# An antibody Fv against a spirochaete 2Fe-2S ferredoxin-type domain

The surface covered by the binder was a patch of β-strands and adjoining loops on a 2Fe-2S ferredoxin-type domain-containing protein from Spirochaetota. It mixed aliphatic side chains with charged ones and exposed backbone groups.

Target sequence: MARARLSYADRPAAEFETSLAMSILVSAGRAGVPLRHDCGGKAQCGTCRVRVISGTISPMADRERARLHAVRAGNDERLACQARAGSDLVLEAVLPLGAAEKNRGPRGGQA

Starting Fv: VH: QVQLVQSGAEVKKPGSSVKVSCKASGGSSNYKYFSWVRQAPGQGLEWMGSIYLTSGTSNYAQKFQGRVTITADESTSTAYMELSSLRSEDTAVYYCARGSRYYLAHWGQGTLVTVSS VL: DIQMTQSPSSVSASVGDRVTITCRASQGINALLNWYQQKPGKAPKLLIYAASRLGSGVPSRFSGSGSGTDFTLTISSLQPEDFATYYCQQSLSEYTFGQGTKVEIK

In silico complex, binder last:
């Protein structure tokens, strides 16, 4: 099993199990790890973008590439709803989760 | 072509405080994590603390906890570092840097702070 | 804190030489290891992040490898502009830097 670490601008980092069997977004959801996905994981919005810091990730399909281009994503960004982990990952959420999420889990800071 | 421009050199007396600014200008960037790293003459690099520009959440190296305050103004893309209770060993070049939580992609030109009696 | 130990402290080499610098972490840091180049009187510049990924605009003669505790920066064919001090830095926790390796042209 591979593990992902996902960091945020507005809450503490979280870790969750991943695999090639499901998208990063689905894996996060199963673990209760929040990540924006305004379109519901349909590659239509770009709010699930993550910056891939380290690790191996699935090839990008045309639909994902088109959406990333449309939102002017950086070269190291992927849609979590379309991408699958090929190894342990370190990820950074591109967008803040938002004020509505501030009462979830532990407060930020270094342990 | 993002540029990080820091405030100018300062000469300070022991016991005083210094506040250094770091303004991002030029192009746009998705990097919103600002860090402060200092370098004493002839020495290596030492991280002091960081701030997320978008949330204002900061964290500090344990060595500087209680003496350093890092703040940010998202509207002007400017970060600030204030170091209090200065001592002669605080003489250093103070760098700001911008990147992700995991690497420092762009660096300012540095600000020399000299602490002498 | 996670201690970062670089070796050698300095190296003297000729243009065209292969130069290897190592960095060891006091505990496992996965691949969260960066390399910076600093020339005299200048700010550091990002060369390598996440152990092996090239920073923007960095020539391909620079490469990084390693995971866990042992990491290597390699310059495959040293150029005159590569005279500098090189620092490793871990980003798993509170950033700590290695003490630096000075590369001098023979």
């Amino acid at each position: 099993m591979a593990r992902a670490r996902l960091s945020y601008a507005d809450r503490p980092a979280a870790e969750f199990e991943t695999s090639l069997a499901m998208s990063i977004l689905v894996s996060a959801g199963r673990a209760g790890v929040p990540l924006r996905h305004d379109c519901g994981g349909k590659a239509q919005c770009g709010t699930c973008r993550v910056r891939v810091i380290s690790g191996t990730i699935s090839p990008m399909a045309d639909r994902e590439r088109a959406r990333l281009h449309a939102v002017r994503a950086g070269n190291d960004e992927r849609l979590a709803c379309q991408a699958r982990a090929g190894s342990d990952l370190v990820l950074e959420a591109v967008l803040p989760l938002g004020a509505a999420e501030k009462n979830r889990g532990p407060r930020g800071g270094q342990a | 072509q993002v540029q990080l421009v820091q405030s100018g050199a300062e000469v300070k007396k022991p016991g005083s405080s210094v506040k250094v600014s770091c303004k991002a200008s030029g192009g746009s960037s998705n990097y919103k994590y600002f860090s402060w790293v200092r370098q004493a003459p002839g020495q290596g690099l030492e991280w002091m603390g960081s701030i997320y520009l978008t949330s204002g959440t900061s964290n500090y190296a344990q060595k500087f906890q209680g003496r350093v305050t890092i703040t940010a103004d998202e509207s002007t893309s400017t970060a600030y570092m204030e170091l209090s209770s200065l001592r002669s060993e605080d003489t250093a070049v103070y760098y700001c840097a911008r990147g992700s939580r995991y690497y420092l992609a762009h660096w300012g030109q540095g600000t020399l702070v000299t602490v002498s009696s | 804190d996670i201690q970062m130990t670089q070796s050698p402290s300095s190296v003297s080499a000729s243009v065209g030489d292969r130069v290897t610098i190592t960095c060891r972490a006091s505990q496992g840091i996965n691949a969260l290891l960066n390399w910076y180049q600093q020339k005299p009187g200048k700010a550091p510049k990002l060369l390598i992040y996440a152990a092996s990924r090239l920073g923007s605009g960095v020539p391909s003669r620079f490469s990084g490898s390693g995971s866990g505790t042992d990491f290597t920066l390699t310059i495959s064919s040293l150029q005159p502009e590569d005279f500098a001090t090189y620092y490793c830095q871990q980003s798993l926790s509170e950033y700590t830097f290695g003490q630096g390796t000075k590369v001098e042209i023979k």

All structures and effects described here were computed predictions, and none was measured. Numbering runs sequentially along each chain and follows no antibody scheme. Binder residues are labelled heavy or light, and unlabelled residues belong to the target. Each design was made from, and compared with, the best one so far, called the template.

## The heavy-chain loops around Ala9

The first design carried heavy T57N in CDR-H2, where the threonine had only grazed target Ala9. In the model, binding moved upward. The asparagine hydrogen-bonded to the Ala9 backbone, probably because its amide reached further than the threonine hydroxyl. Heavy Ser55 also settled against Ala9, and this design became the template.

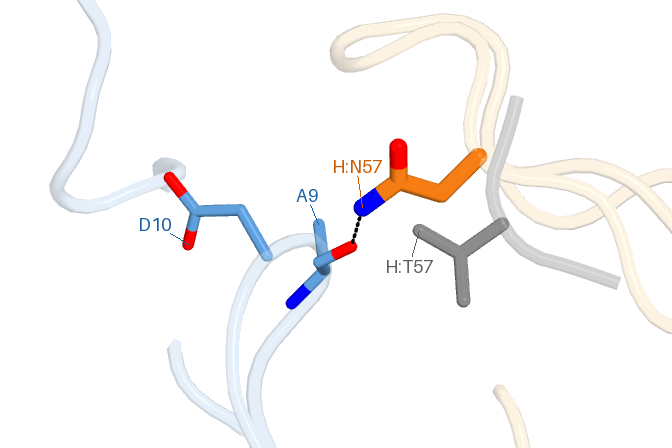
Heavy T57N is shown beside Ala9 and Asp10, with the old side chain in gray, the new one in orange and target residues in blue. Each close-up shows one of several predicted models, with close polar atoms joined by dashes; the description keeps to bonds found in a majority of the models.

Heavy Y33L replaced a CDR-H1 tyrosine that had no lasting contact with the target. With this modification, predicted affinity fell sharply. No reliable binding pose emerged, and the substitution was dropped. Target contacts did not explain the loss, although the ring may have supported the surrounding loops.

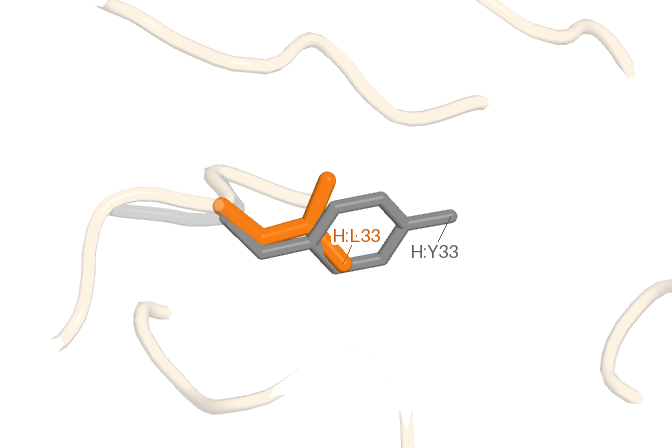
Heavy Y33L is laid onto the earlier pose, with no target residue close enough to be drawn.

Heavy N30D, heavy Y52R and light Y49D came together. Heavy Asn30 had hydrogen-bonded to Arg51, Arg72 and Glu77, heavy Tyr52 had lain against Tyr8 and Ala9 while bonding to Glu92, and light Tyr49 had brushed Ile53. As modelled, the combination appeared to impair binding severely. The complex could not be placed with confidence, and the template stood. An aspartate near Glu77 and the loss of aromatic packing were both plausible causes.

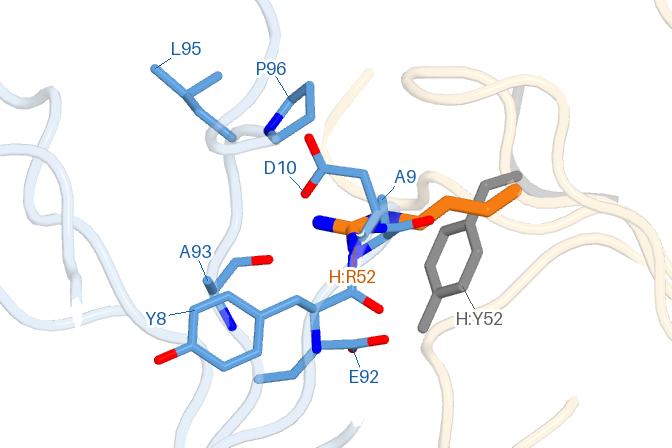
Heavy Y52R is laid onto the earlier pose, among target residues including Tyr8, Ala9, Glu92 and Pro96.

Heavy Y52R was then combined with heavy S100G and Y103W. Besides the contacts of heavy Tyr52, this involved heavy Ser100, which rested on Arg51, and heavy Tyr103, which hydrogen-bonded to Asp76. With these applied, the association was expected to weaken greatly. Again the pose was uncertain and nothing was kept. Suspicion fell on the shared arginine, but it was never tested alone.

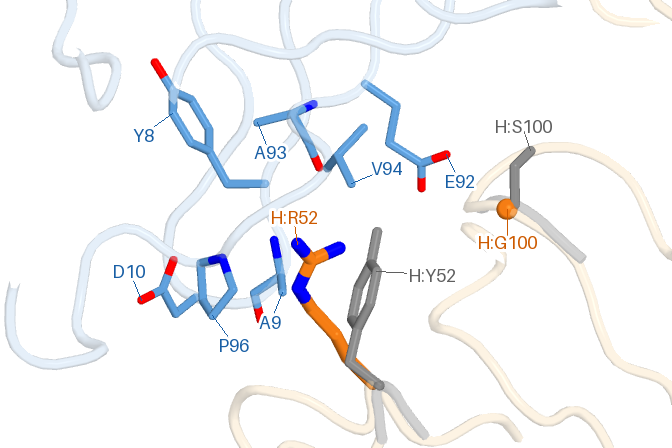
Heavy Y52R and S100G are laid onto the earlier pose, near Tyr8, Ala9, Glu92 and Val94.

## The strands at Arg5 and Ile53, and the loop at Pro96

Heavy S58T, light R53K and light L92D formed the next design. Of the original residues, only light Arg53 had engaged the target steadily, bonding to the backbone of Val52 and Ile53. Computed affinity turned out much higher. Light Lys53 preserved those bonds, heavy Thr58 stayed clear of the target, and light Asp92 formed a salt bridge with Arg5. That charge pair was the likeliest reason, though it was not isolated. All three substitutions entered the template.

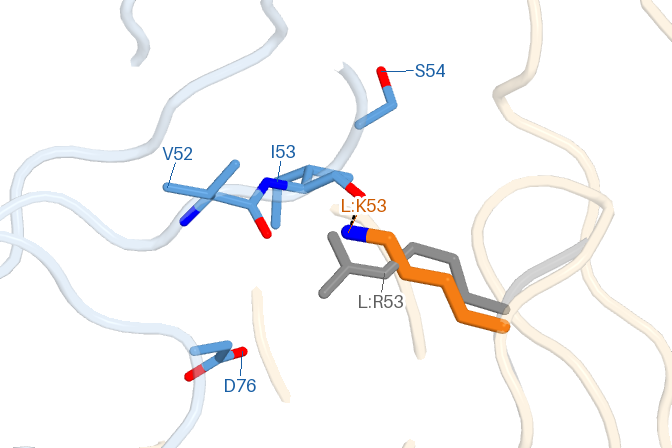
Light R53K is shown with Val52, Ile53, Ser54 and Asp76.

Heavy S100T added a methyl group to the CDR-H3 serine lying against Arg51. Predicted binding was essentially unaffected. The threonine reached Ile53 as well, but heavy Tyr31 lost Arg51 and light Ala50 lost Ile53, so gains and losses may have cancelled. The template was retained.

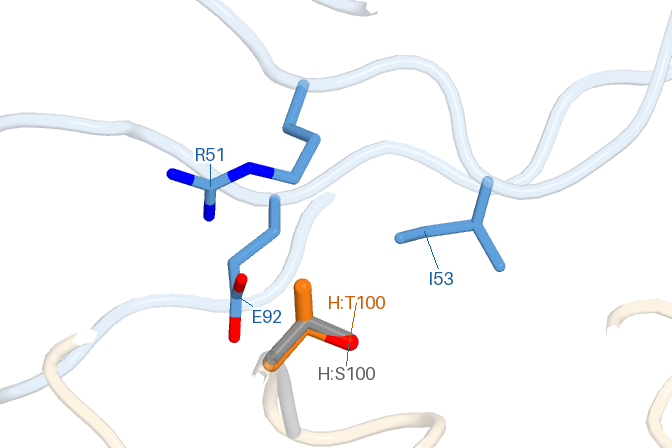
Heavy S100T is shown with Arg51, Ile53 and Glu92.

Heavy T54V exchanged a hydroxyl for a methyl in a CDR-H2 residue packed against Pro96. According to the model, binding moved steeply downward. The valine scarcely reached Pro96, and the hydrogen bonds from heavy Asn30 to Arg51 and heavy Tyr52 to Glu92 disappeared, although CDR-H3 gained contacts with Ser7 and Arg51. In this setting the change seemed to unsettle neighbouring residues, and it was not adopted.

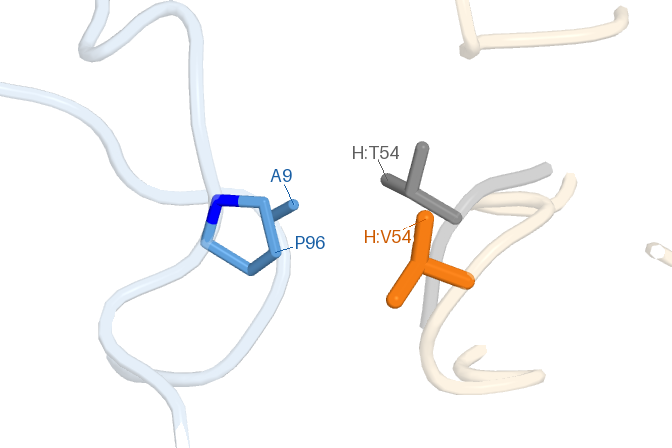
Heavy T54V is shown with Ala9 and Pro96.

Heavy T54V and S100T, at the positions facing Pro96 and Arg51, were next joined by heavy K32Y, which replaced a lysine with no stable target contact. Through this combination, predicted affinity rose. The pose shifted: heavy Tyr32 lay against Arg51, Val54 against Pro96, and Thr100 against Arg51 and Ile53. Heavy Tyr31 now bonded to Arg51 through its backbone and packed against Val94 and Leu95. Since neither companion had helped alone, the new tyrosine probably enabled this arrangement, though the three may have cooperated. All were carried forward.

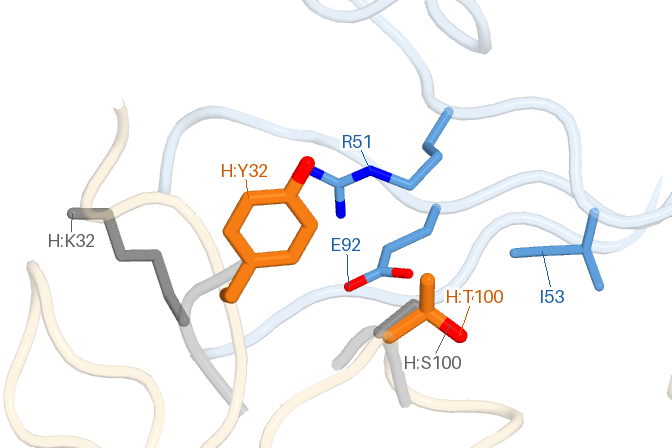
Heavy S100T and K32Y are shown with Arg51, Ile53 and Glu92.

## The surface between Ala9 and Arg51

Heavy Y33R, heavy Y52F and light K53Y were introduced together. Both heavy-chain tyrosines had touched Ala9, with Tyr52 also meeting Pro96 and bonding to the Val94 backbone. Light Lys53 had bonded to the Ile53 backbone and rested on Ser54. The modelled changes appeared to impair binding greatly. In a shifted pose, heavy Arg33 lost the target, heavy Phe52 kept only Ala9, and light Tyr53 bonded to the Gly55 backbone. Phenylalanine lacks the hydroxyl for the Val94 bond, which may have contributed. The design was set aside.

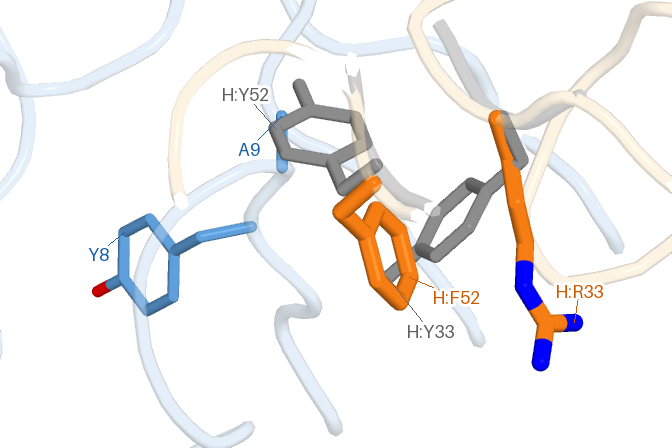
Heavy Y52F and Y33R are shown near Tyr8 and Ala9, with the old binder laid onto the new pose.

Heavy T100Y, heavy Y102L and light K53N altered residues surrounding Ile53. Heavy Thr100 had also touched Arg51, heavy Tyr102 had covered Ser7 and Val90, and light Lys53 had met Ser54. Once these were applied, binding was expected to weaken drastically. No dependable pose was found, and the template remained. Crowding at heavy position 100 and lost coverage at 102 were possible causes that could not be separated.

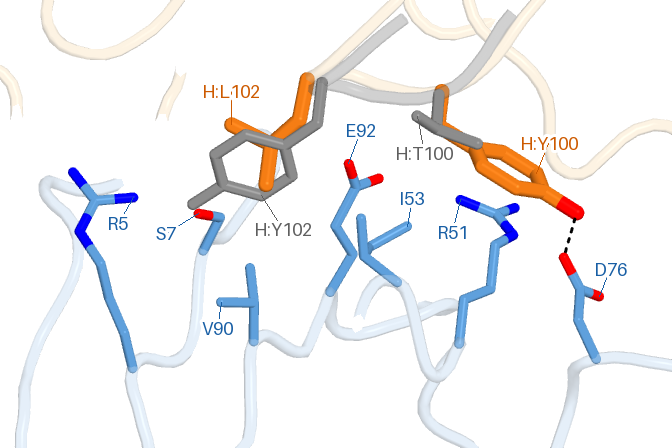
Heavy Y102L and T100Y are shown among target residues including Ser7, Arg51, Ile53 and Val90.

Heavy T100H changed only the threonine set against Arg51 and Ile53. Predicted affinity came out far lower. Histidine hydrogen-bonded to Arg51 but gave up Ile53, and heavy Tyr32 lost its own hold on Arg51. A site that accepted serine and threonine seemed too tight for a ring, and the threonine stayed.

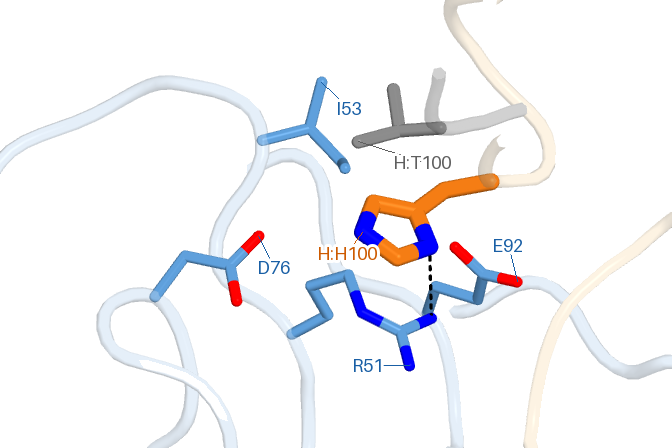
Heavy T100H is shown with Arg51, Ile53, Asp76 and Glu92.

Heavy Y32L replaced the ring lying against Arg51 with an aliphatic side chain. In the prediction, binding suffered badly. The pose moved, leucine met Ala9 and Pro96 instead, and heavy Tyr31 lost Val94, Leu95 and its backbone bond to Arg51. This suggested that heavy Tyr32 helped position CDR-H1, and it was retained.

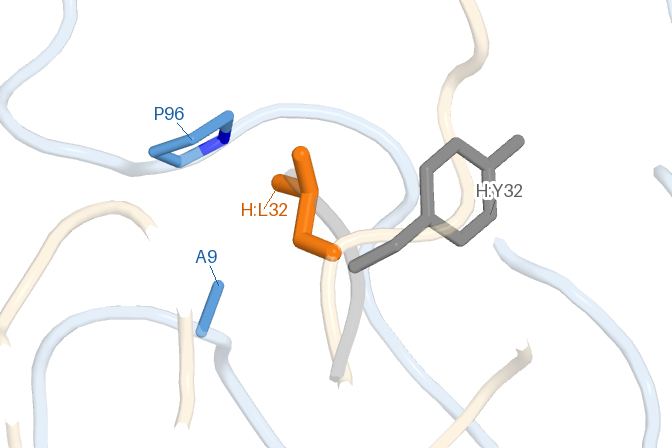
Heavy Y32L is shown with Ala9 and Pro96, with the old binder laid onto the new pose.

Heavy Y33H, heavy Y52I and light Y49R replaced the two tyrosines at Ala9 and a framework tyrosine that skimmed Ile53. The model placed binding far below that of the template. The pose shifted, heavy His33 made no lasting contact, heavy Ile52 touched only Ala9, and heavy Tyr31 again lost its contacts. Light Arg49 formed a salt bridge with Asp76, apparently too little to offset the disrupted heavy-chain surface. None of the three was kept.

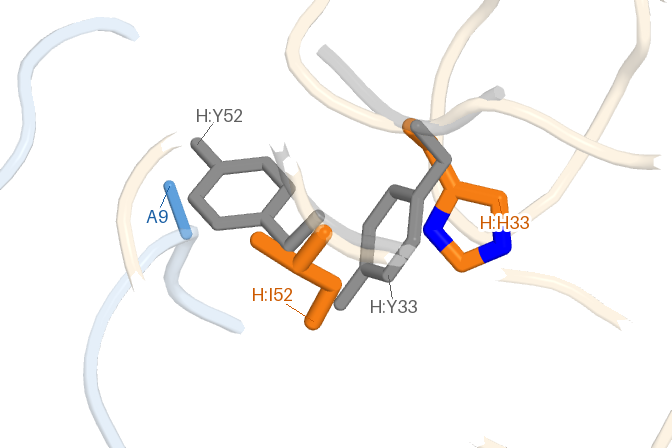
Heavy Y52I and Y33H are shown with Ala9, with the old binder laid onto the new pose.

## The strand face at Ser7, Val90 and Glu92

Heavy Y102I altered the CDR-H3 tyrosine spanning Ser7, Ile53 and Val90. With this substitution, computed affinity fell. Isoleucine retained only Ile53, and despite some new contacts elsewhere, heavy Tyr32 and Val54 lost Arg51 and Pro96. The shorter side chain probably could not bridge the strands, so the tyrosine stayed.

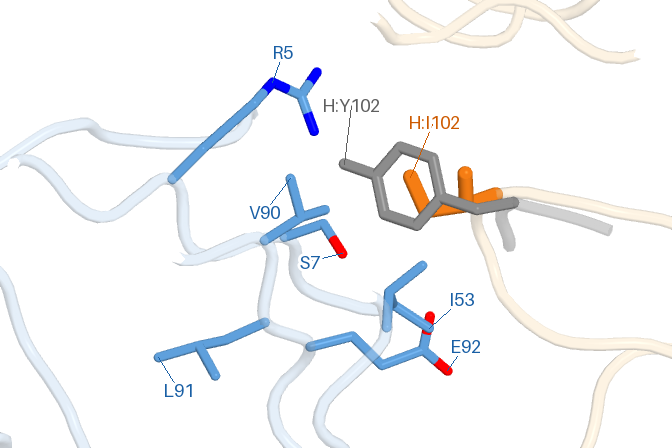
Heavy Y102I is shown among target residues including Ser7, Ile53 and Val90.

Light L32Y enlarged a CDR-L1 leucine that rested on Val90. When modelled, it appeared to impair binding strongly. The tyrosine kept Val90 and added packing and a hydrogen bond with Arg5, so the contacts did not account for the result. The template was unchanged.

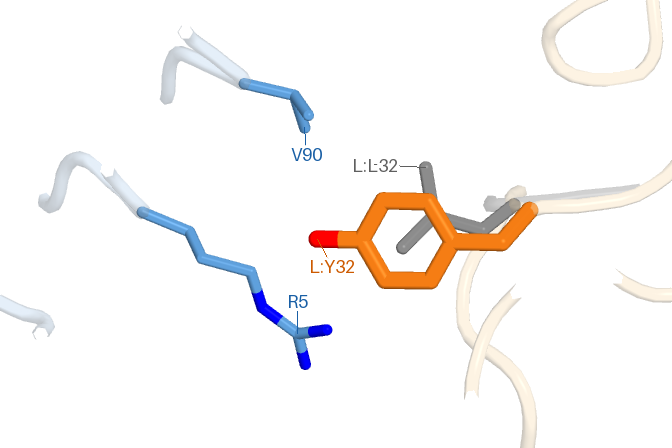
Light L32Y is shown with Arg5 and Val90.

Heavy S55T accompanied two reversions, light K53R and D92L. The outgoing residues had respectively touched Pro96, engaged Ile53 and Ser54, and paired with Arg5. With all three applied, binding was expected to weaken considerably. Heavy Thr55 kept Pro96 and light Arg53 added a bond to Gly55, but light Leu92 hardly reached Arg5, and several heavy-chain contacts lapsed. The result was consistent with an important salt bridge, without proving it, and the design was discarded.

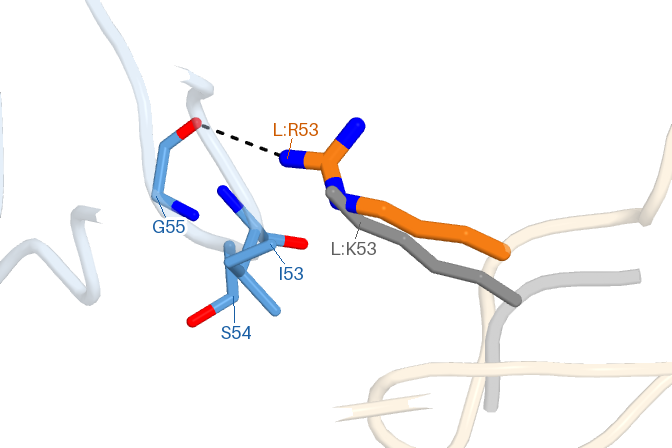
Light K53R is shown with Ile53, Ser54 and Gly55.

Heavy R101S, heavy L104F and light A31V were made together. Heavy Arg101 had bonded to Glu92 through its backbone, while the other two had no regular target contact. Predicted affinity turned out higher. In a shifted pose, heavy Ser101 kept that bond and added side-chain bonds to Ser7 and Glu92. Heavy Phe104 remained off the target, and light Val31 brushed Ser54 and Val90. Heavy Tyr33 and Tyr102 gained bonds to the Ala9 and Leu91 backbones, while heavy Tyr32 and Thr100 left Arg51 and heavy Val54 left Pro96. The small serine may have let CDR-H3 sit closer, but its share was not isolated. All three were kept.

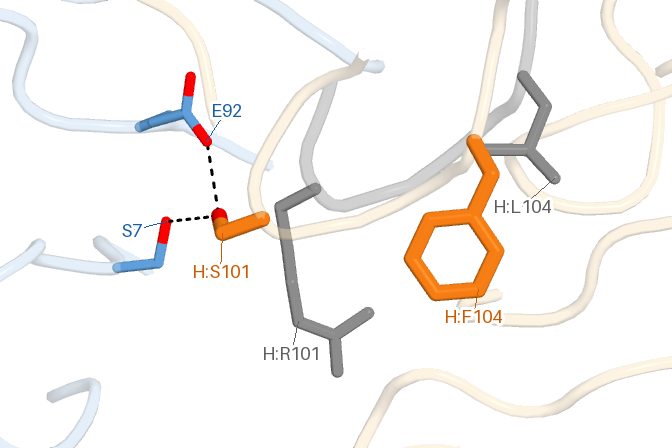
Heavy R101S and L104F are shown with Ser7 and Glu92.

## The interface as a whole

This last design was the best overall, with a confidently modelled interface and far stronger predicted binding than the starting Fv. It carried heavy K32Y, T54V, T57N, S58T, S100T, R101S and L104F, with light A31V, R53K and L92D.

Final Fv: VH: QVQLVQSGAEVKKPGSSVKVSCKASGGSSNYYYFSWVRQAPGQGLEWMGSIYLVSGNTNYAQKFQGRVTITADESTSTAYMELSSLRSEDTAVYYCARGTSYYFAHWGQGTLVTVSS VL: DIQMTQSPSSVSASVGDRVTITCRASQGINVLLNWYQQKPGKAPKLLIYAASKLGSGVPSRFSGSGSGTDFTLTISSLQPEDFATYYCQQSDSEYTFGQGTKVEIK

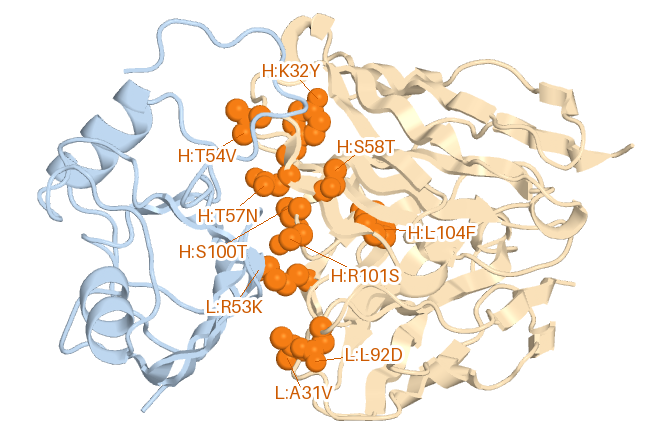
The final complex is shown with the target in pale blue, the binder in pale orange and side chains that differ from the start as orange spheres.

On the strands, the predictions favored tyrosine at heavy 102 across Ser7, Ile53 and Val90, a small hydroxyl residue at heavy 100, and leucine at light 32. Serine at heavy 101 by Glu92, aspartate at light 92 opposite Arg5, and lysine at light 53 were also favored, though only within combinations. At the loops, the preference was for tyrosines at heavy 33 and 52 around Ala9, with asparagine at heavy 57. Heavy Tyr31 covered Val94 and Leu95, apparently supported by heavy Tyr32.

The predictions argued against rings at heavy 100, tyrosine at light 32, and aliphatic replacements for heavy Tyr32, Tyr33 or Tyr102. Every design that replaced heavy Tyr52 also fared poorly, and valine at heavy 54 was tolerated only alongside heavy Tyr32 and Thr100. A new hydrogen bond or salt bridge was no guarantee of better predicted binding, particularly when established packing was lost.